Side-chain swaps in a minibinder against the toxin RelE

An isoleucine set among lysines and arginines marks this site on RelE, a bacterial addiction module toxin. With a nearby alanine and leucine, it forms a nonpolar strip along an otherwise basic helix.

Target sequence: MDIVITEWALQSYLELRGREFTNEEYWKNIRPDVELLKDFPSNSKFELSNFWGPCKDKSQARVPNCYKMKWHNIGPGRVQLRLLVVFSDDMAYLCQAYVKRDEKVDKRQIAKIKIRAKLIERGQVEIRGRLK

Starting binder, 71 residues: ESFEEEARKALKEILEKAKEKKKKGKSPLSDDVIFLVAQYLEEVEKKGDKFSESQKKRLEAVIEILQEMLQ

Folding the sequences together gives this model.
Amino acid sequence: MDIVITEWALQSYLELRGREFTNEEYWKNIRPDVELLKDFPSNSKFELSNFWGPCKDKSQARVPNCYKMKWHNIGPGRVQLRLLVVFSDDMAYLCQAYVKRDEKVDKRQIAKIKIRAKLIERGQVEIRGRLK
Amino acid sequence: ESFEEEARKALKEILEKAKEKKKKGKSPLSDDVIFLVAQYLEEVEKKGDKFSESQKKRLEAVIEILQEMLQ
């Protein structure tokens, strides 16, 4: 499965790097986990709810094809990092990375992914590259 | 009437509809729409007349999606 980098994912990464996590943490802890999407769902980590789960809205309904990847205790602030992923046409779209400081932040990101998933379906997404 | 003026007008209209539906309790998505419209209004303010043609199409699609969410 190809891993597609959206403009939204790139922008959110640039806002977080060097501030919320180090370059070393990215290459050693974050990037290898993201690369597991190439063989999704083969890796057993995708069965762990503290690593991977569906996006759910305020009513607890699943947002179709939208998932979150999770990291805990990242960086000097020991933050909870999230990456939202949309599956479409046998591709994994990386859409947004953020720090979950509380449930309100998390729900706002879920509201954003609803729009972005529909934009992806309409082909209205700017692609910045693929993860090799 | 510029693209950014028309987009701002459409987003403000969506915002007012979402606030009205929230007050009446008629839409579970009205809070999401209120939040999202504020974000897109900020983007229009920041970009002004610097939207590319593809960015214009994306914002038009966003406006349509937001309207559908209020249905």
């Amino acid at each position: 499965m190809d891993i597609v980098i959206t403009e939204w994912a790139l922008q959110s990464y640039l806002e977080l790097r060097g501030r919320e996590f180090t370059n070393e943490e990215y290459w050693k802890n974050i990037r290898p986990d993201v690369e597991l999407l190439k063989d999704f769902p083969s890796n057993s980590k995708f069965e762990l709810s503290n690593f991977w789960g569906p996006c759910k809205d305020k009513s607890q309904a699943r947002v179709p094809n939208c998932y979150k990847m999770k990291w805990h205790n990242i960086g000097p602030g020991r933050v909870q990092l999230r990456l939202l992923v949309v599956f479409s046409d046998d591709m994994a779209y990386l859409c947004q990375a953020y720090v979950k400081r509380d449930e309100k932040v998390d729900k706002r990101q879920i509201a954003k992914i609803k729009i972005r998933a529909k934009l992806i379906e309409r082909g209205q997404v700017e692609i910045r590259g693929r993860l090799k | 009437e510029s693209f950014e003026e028309e987009a701002r007008k459409a987003l403000k209209e969506i915002l007012e509809k979402a606030k009205e539906k929230k007050k009446k309790g008629k839409s579970p998505l009205s809070d999401d729409v209120i939040f999202l419209v504020a974000q897109y209004l900020e983007e229009v303010e920041k970009k002004g007349d610097k939207f590319s043609e593809s960015q214009k199409k994306r914002l038009e699609a966003v406006i349509e999606i937001l309207q559908e969410m209020l249905q």

All structures and outcomes here were computed, so experiments might tell a different story.

At the start, binder L36 on helix 2 and V62, I65 and L66 on helix 3 covered the strip, made of RelE A111, I115 and L119. Binder F35 lay against RelE R108 and K112. Salt bridges joined binder D31 and D32 to RelE K58, binder E64 and E68 to RelE R122, and binder R58 to RelE E126. Each mutant was built on the current lead, the best design up to that point, and compared with it.

Mutant 1. F35Y/S54Q/K57N/A61D was predicted to diminish binding. No reliable complex emerged, so only the old contacts offered clues. F35Y added a hydroxyl to the ring lying on RelE R108 and K112, while the other positions had only grazed the surface around RelE Q124. A61D may have brought a charge too near the nonpolar RelE L119.

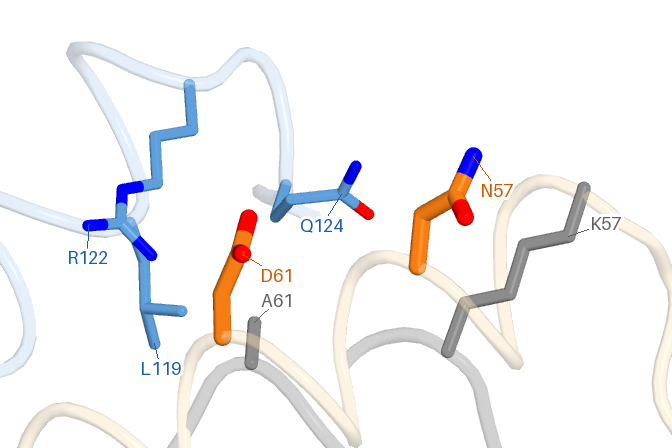
Binder swaps A61D and K57N, with old side chains gray, new ones orange, and RelE L119, R122 and Q124 blue. Here and below, any dashes link polar atoms that lie close in one sampled model; a bond that most other predictions lack is treated as absent in the text.

Mutant 2. Predicted binding was reduced by Q39F/K57L/R58Y/L66M. The swaps removed the arginine that paired with RelE E126 and replaced the leucine on RelE I115 with a more flexible methionine. The binder's placement became uncertain, and the loss could not be traced to any one swap.

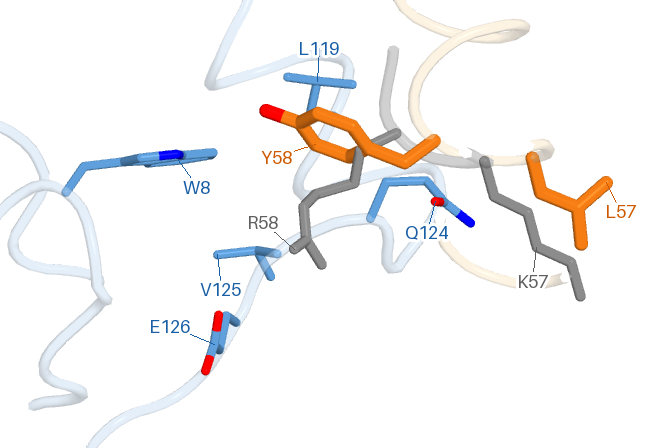
Binder swaps R58Y and K57L near RelE L119, Q124, V125 and E126.

Mutant 3. F35A/K57Q/I65S/E68P was predicted to be damaging. Binder I65 had nestled among RelE I115, K118, L119 and R122, and shrinking both it and F35 probably stripped away useful nonpolar surface. Proline also removed a charge partner of RelE R122 and could have distorted helix 3, though there was no dependable structure to check.

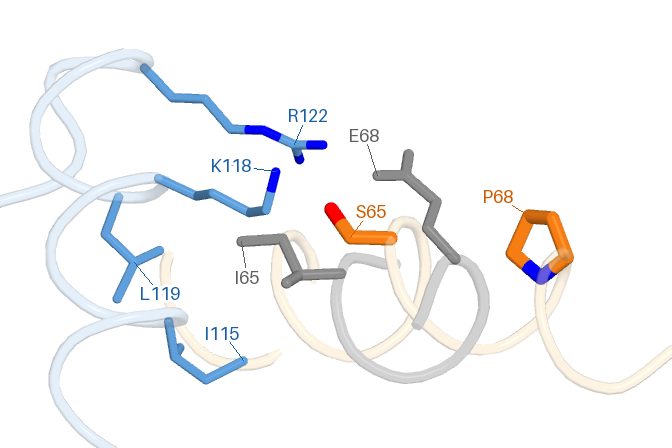
Binder swaps I65S and E68P, overlaid on the lead's pose, with RelE I115, K118, L119 and R122.

Mutant 4. With D32G/K57Y/R58K/I65L, predicted binding was sharply reduced. Binder D32 had paired with RelE K58 and touched RelE A111, whereas glycine offers no side chain and tends to loosen helices. Leucine at binder position 65 kept the nonpolar character but changed the branching. The model could not settle on a complex, leaving its fit unknown.

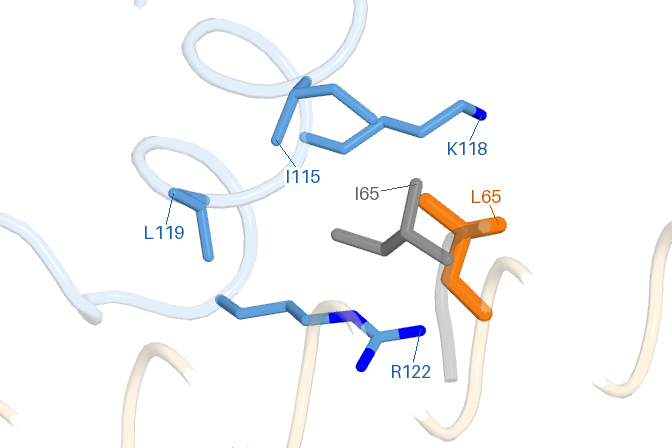
Binder swap I65L, superimposed on the lead's pose, among RelE I115, K118, L119 and R122.

Mutant 5. E1M/L36H/Q39E was predicted to be tolerated, with binding about unchanged, and was not kept. Binder H36 stayed against RelE A111 and K112 and hydrogen-bonded to the backbone of RelE R108. However, binder positions 36 and 66 both let go of RelE I115, and binder F35 left RelE K112, so gains and losses may have cancelled. Neither M1 nor E39 of the binder engaged the target steadily.

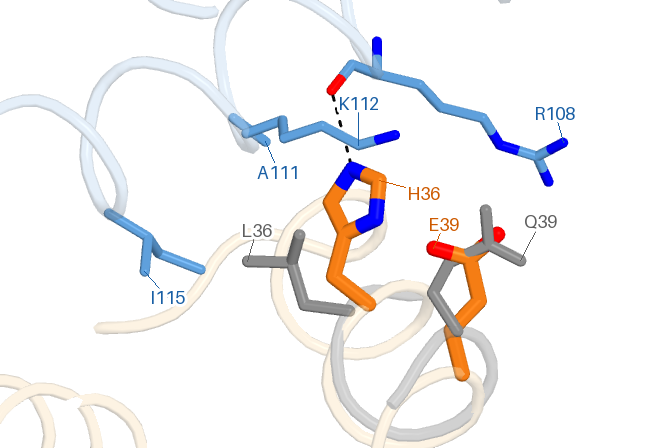
Binder swaps L36H and Q39E beside RelE R108, A111, K112 and I115.

Mutant 6. L29I/D31G/F35Y/R58D was predicted to diminish binding. D31G removed a salt bridge to RelE K58, and R58D put an acid where arginine had paired with RelE E126. Repulsion between the carboxylates was a plausible cost, but the complex was too uncertain to show it.

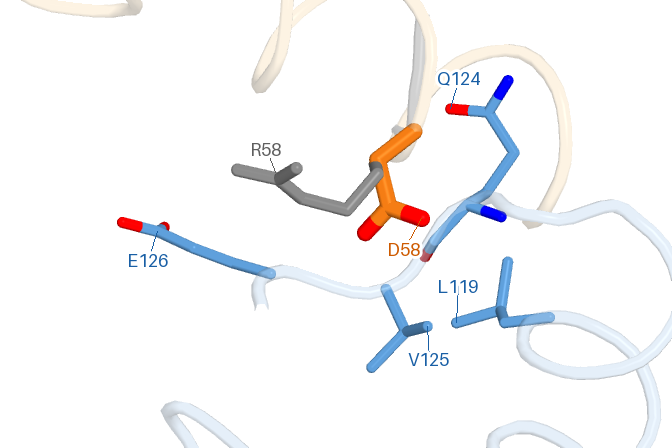
Binder swap R58D, laid over the lead's pose, with RelE L119, Q124, V125 and E126.

Mutant 7. F35D/Y40M/E64W/I65W was predicted to be severely damaging. The binder gave up its ring against RelE R108 and K112 and an acid facing RelE R122, and it could no longer be placed reliably. Tryptophan may also have been too bulky for the space that binder I65 had filled.

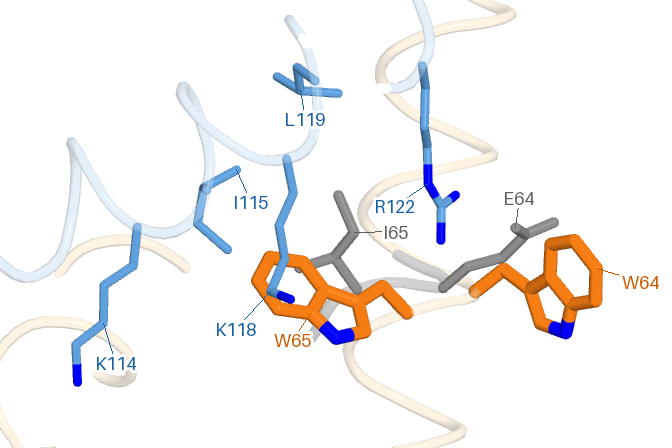
Binder swaps I65W and E64W, overlaid on the lead's pose, against RelE I115, K118, L119 and R122.

Mutant 8. R58I alone was predicted to boost binding, and this mutant became the current lead. The isoleucine, on helix 3, gave up the salt bridge to RelE E126, kept contact with RelE Q124 and reached RelE L119. A compact nonpolar side chain apparently suited this edge of the strip better, perhaps because an exposed ion pair repays little of the cost of immobilizing an arginine.

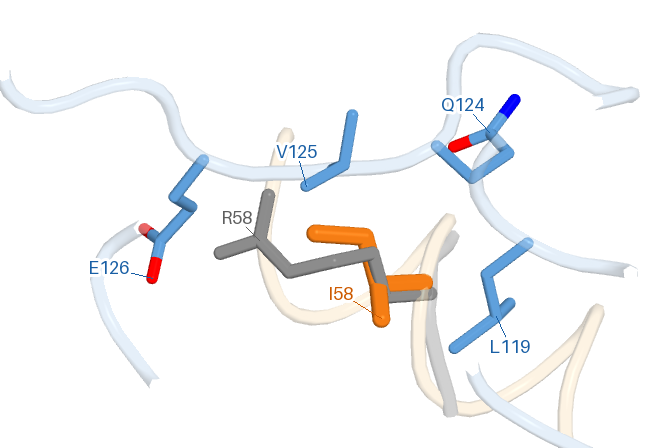
Binder swap R58I beside RelE L119, Q124, V125 and E126.

Mutant 9. Predicted binding was improved by P28N/Q39E/K57R/M69E, and all four swaps were carried forward. Where glutamine and methionine had only brushed the target, binder E39 now formed a salt bridge with RelE K112, and binder E69 with RelE K118. Binder N28 settled against RelE K58, binder R57 stayed peripheral, and binder I58 shifted from RelE L119 onto V125 and E126. Matching the basic helix with acids probably helped, although no swap was tested alone.

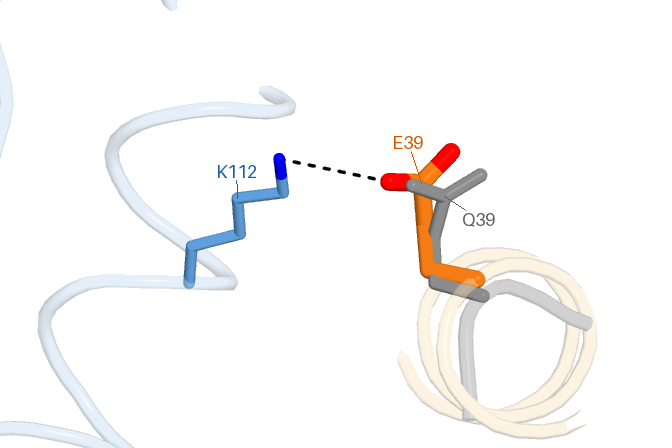
Binder swap Q39E with RelE K112.

Mutant 10. K47I was predicted to be damaging. Neither side chain at this helix 2 position made lasting contact with RelE, so the contacts did not explain the result.

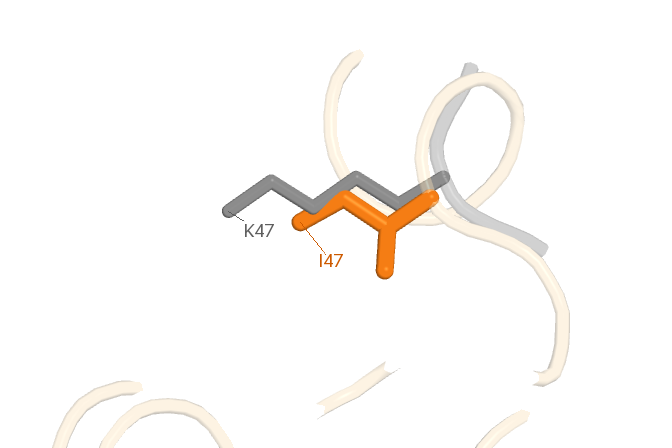
Binder swap K47I, with no RelE residue near enough to draw.

Mutant 11. D31G/F35L/R57A/E64W was predicted to diminish binding greatly. Binder D31 and R57 made only glancing contacts in the current lead, whereas F35 rested on RelE R108 and K112, and binder E64 paired with RelE R122. Losing the ring and that ion pair seemed the likelier cause, though no trustworthy complex was obtained.

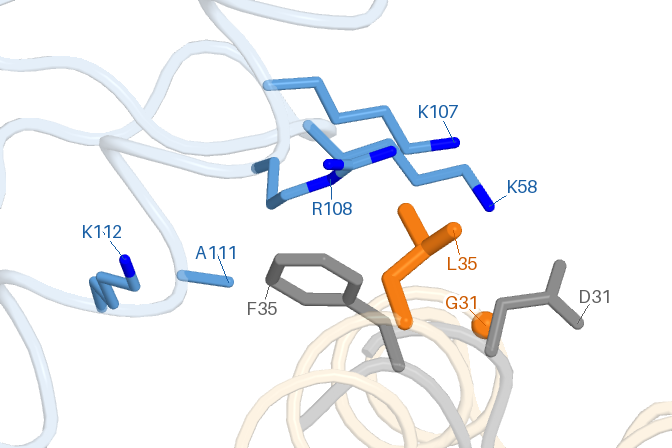
Binder swaps F35L and D31G near RelE K58, R108, A111 and K112.

Mutant 12. E4Y/L36I/V62A was predicted to be advantageous and became the current lead. Binder I36 kept the leucine's contacts with RelE A111 and I115 but not K112. The smaller binder A62 still met RelE L119, and binder L66 regained RelE I115, while Y4 on binder helix 1 stayed off the interface. Together the swaps may have let the helices sit more snugly on the strip.

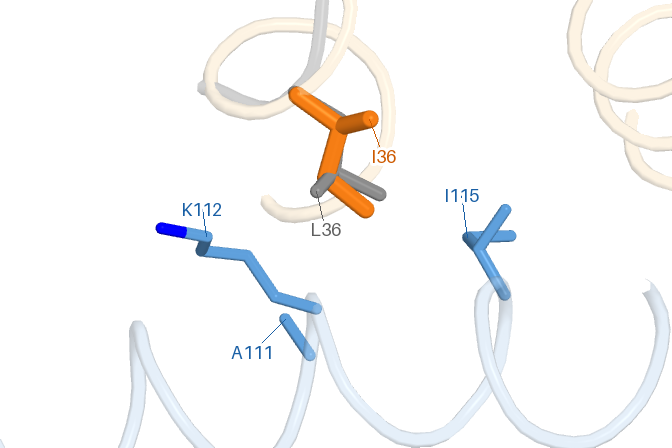
Binder swap L36I against RelE A111, K112 and I115.

Mutant 13. With D49G/S52T/L59Y, predicted binding was greatly reduced. Of the binder residues replaced, only S52, in a loop, had even skimmed the target, at RelE E126, so the old contacts explained little. The complex became ill defined, possibly because the loop glycine or the bulky tyrosine in helix 3 disturbed the binder's own fold.

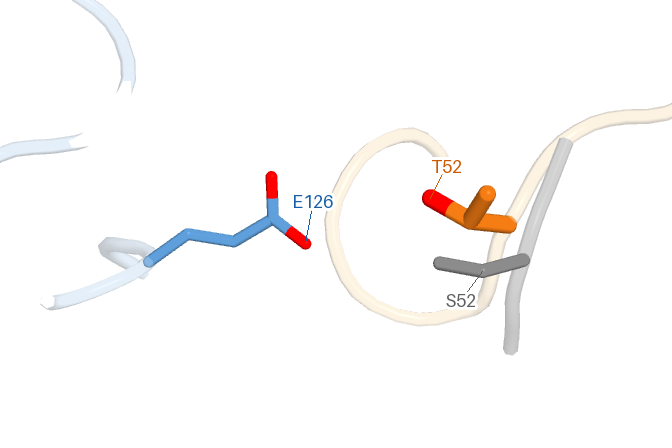
Binder swap S52T, superimposed on the lead's pose, near RelE E126.

Mutant 14. K19E/K22V/D31E was predicted to diminish binding. The helix 1 swaps lay off the interface, and the longer acid at binder position 31 still only brushed RelE K58. Binder I36 lost its contact with RelE I115, which might reflect a small shift over the strip, but its cause was unclear.

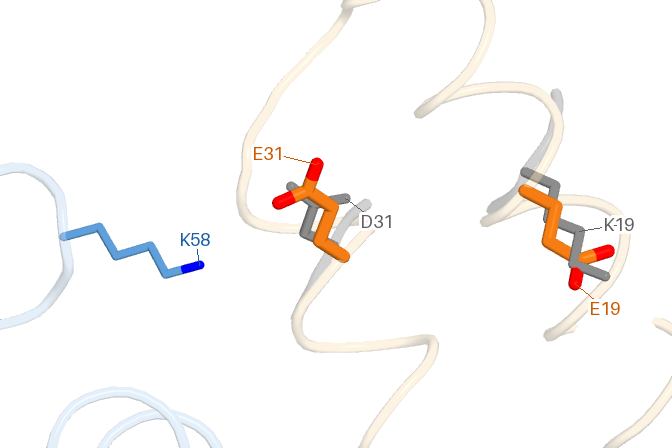
Binder swaps D31E and K19E, shown with RelE K58.

Mutant 15. S52T by itself left predicted binding essentially unchanged and was not adopted. Threonine skimmed RelE E126 as serine had, and a hydrogen bond from binder S54 to that glutamate disappeared at no evident cost. This suggested that the loss in mutant 13 involved D49G, L59Y or both.

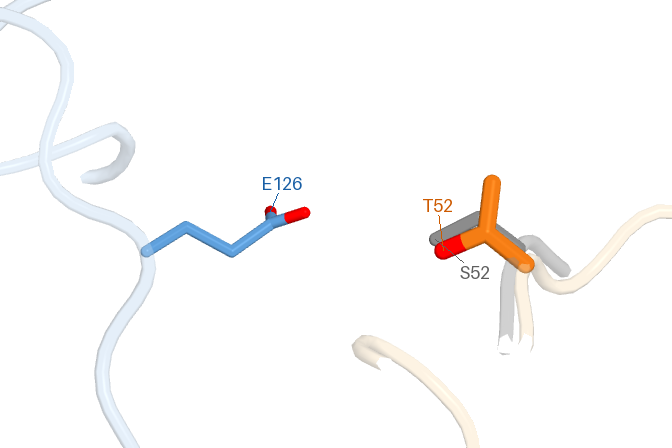
Binder swap S52T beside RelE E126.

Mutant 16. D31Q/S54N/Q55H/A62M was predicted to be highly damaging. Binder M62 still touched RelE L119, but binder F35 lost RelE K112 and binder I36 lost RelE I115, as though the longer side chain had propped the surfaces apart. S54N also removed the hydrogen bond to RelE E126, although mutant 15 had made that bond look dispensable. A new one from binder R57 to RelE Q124 did not make up the difference.

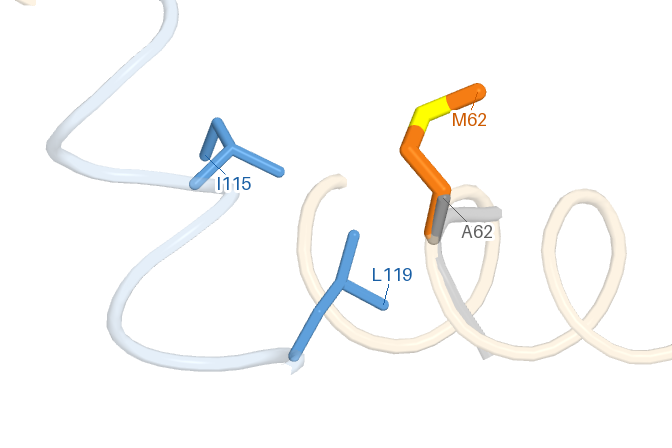
Binder swap A62M with RelE I115 and L119.

Mutant 17. For D31L/I36F/E39N/Q55R, predicted binding was strongly reduced. E39N removed the charge that paired with RelE K112, and phenylalanine may have crowded the place where binder I36 had met RelE A111 and I115. Without a credible bound arrangement, these remained guesses.

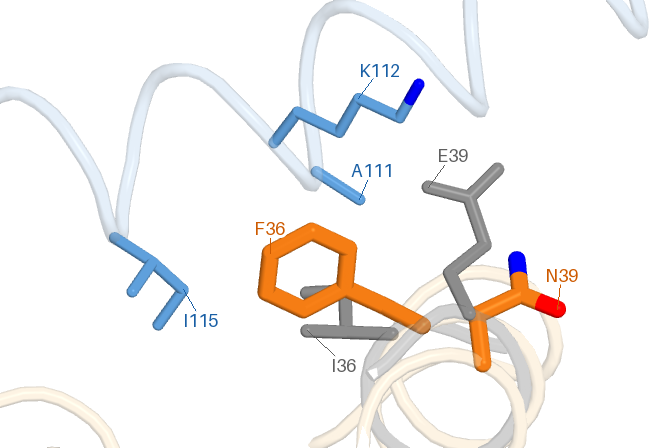
Binder swaps I36F and E39N near RelE A111, K112 and I115.

Mutant 18. K12E/L29A/D31E/E60R was predicted to boost binding and took over as the current lead. Binder E31 formed a salt bridge with RelE K58, which the aspartate had scarcely reached, while the other swapped positions stayed clear of the target. D31E had made no such bridge in mutant 14, so any benefit seemed to depend on its surroundings, perhaps the nearby L29A.

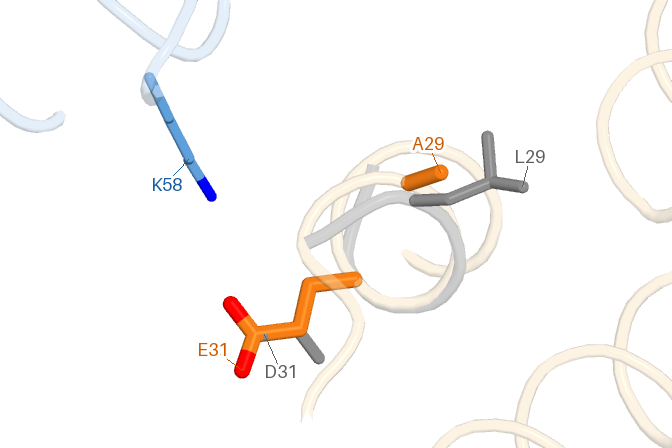
Binder swaps D31E and L29A, shown with RelE K58.

Mutant 19. N28V/A29L/E39Q/I58R was predicted to diminish binding markedly. The neutral binder Q39 lost the salt bridge to RelE K112. Binder R58 recovered its pairing with RelE E126 and binder V28 leaned on RelE K58, but these did not compensate. The result agreed with the preference for isoleucine in mutant 8, though the lost acid may have mattered as much.

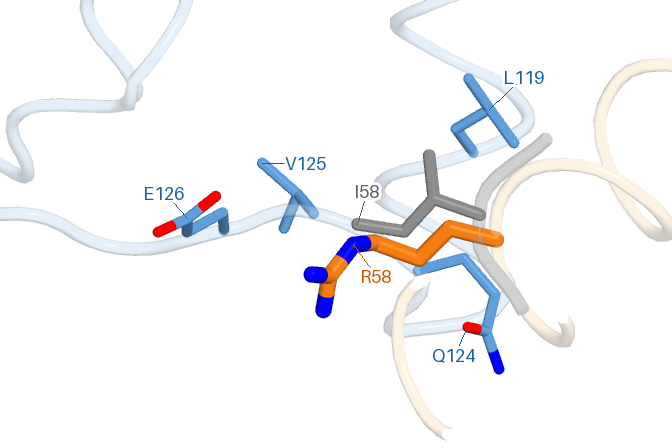
Binder swap I58R beside RelE L119, Q124, V125 and E126.

The best design overall was mutant 18, with predicted binding much improved over the start. It carried E4Y/K12E/P28N/L29A/D31E/L36I/Q39E/K57R/R58I/E60R/V62A/M69E.

Final binder: ESFYEEARKALEEILEKAKEKKKKGKSNASEDVIFIVAEYLEEVEKKGDKFSESQKRILRAAIEILQEELQ

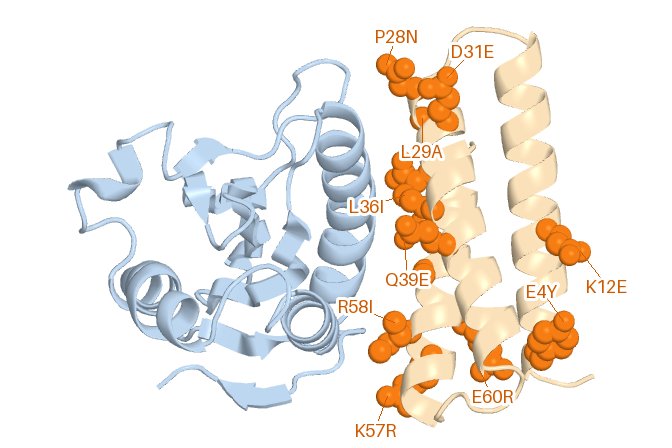
The whole final complex, with RelE pale blue, the binder pale orange, and side chains that differ from the start as orange spheres.

The predictions favored compact nonpolar side chains over the RelE strip. Binder I65 and L66 covered RelE I115, a small A62 met RelE L119, and binder I36 ended up against RelE A111 and K112. To one side, the ring of binder F35 lay along RelE R108 and K112. To the other, binder A61 touched RelE Q124 and binder I58 rested on the RelE loop from Q124 to E126. That isoleucine was the only gain traced to a single swap.

Around this core, the predictions favored acids facing the target's basic residues: binder E31 and D32 for RelE K58, binder E39 for RelE K112, binder E69 for RelE K118, and binder E64 and E68 for RelE R122. They disfavored mutants that gave up binder F35 or I65, neutralized those acids, put glycine into helix 2, or carried phenylalanine at 36, methionine at 62 or a charge at 58. Most of these warnings came from combined swaps, so they apply more firmly to the combinations than to any one residue.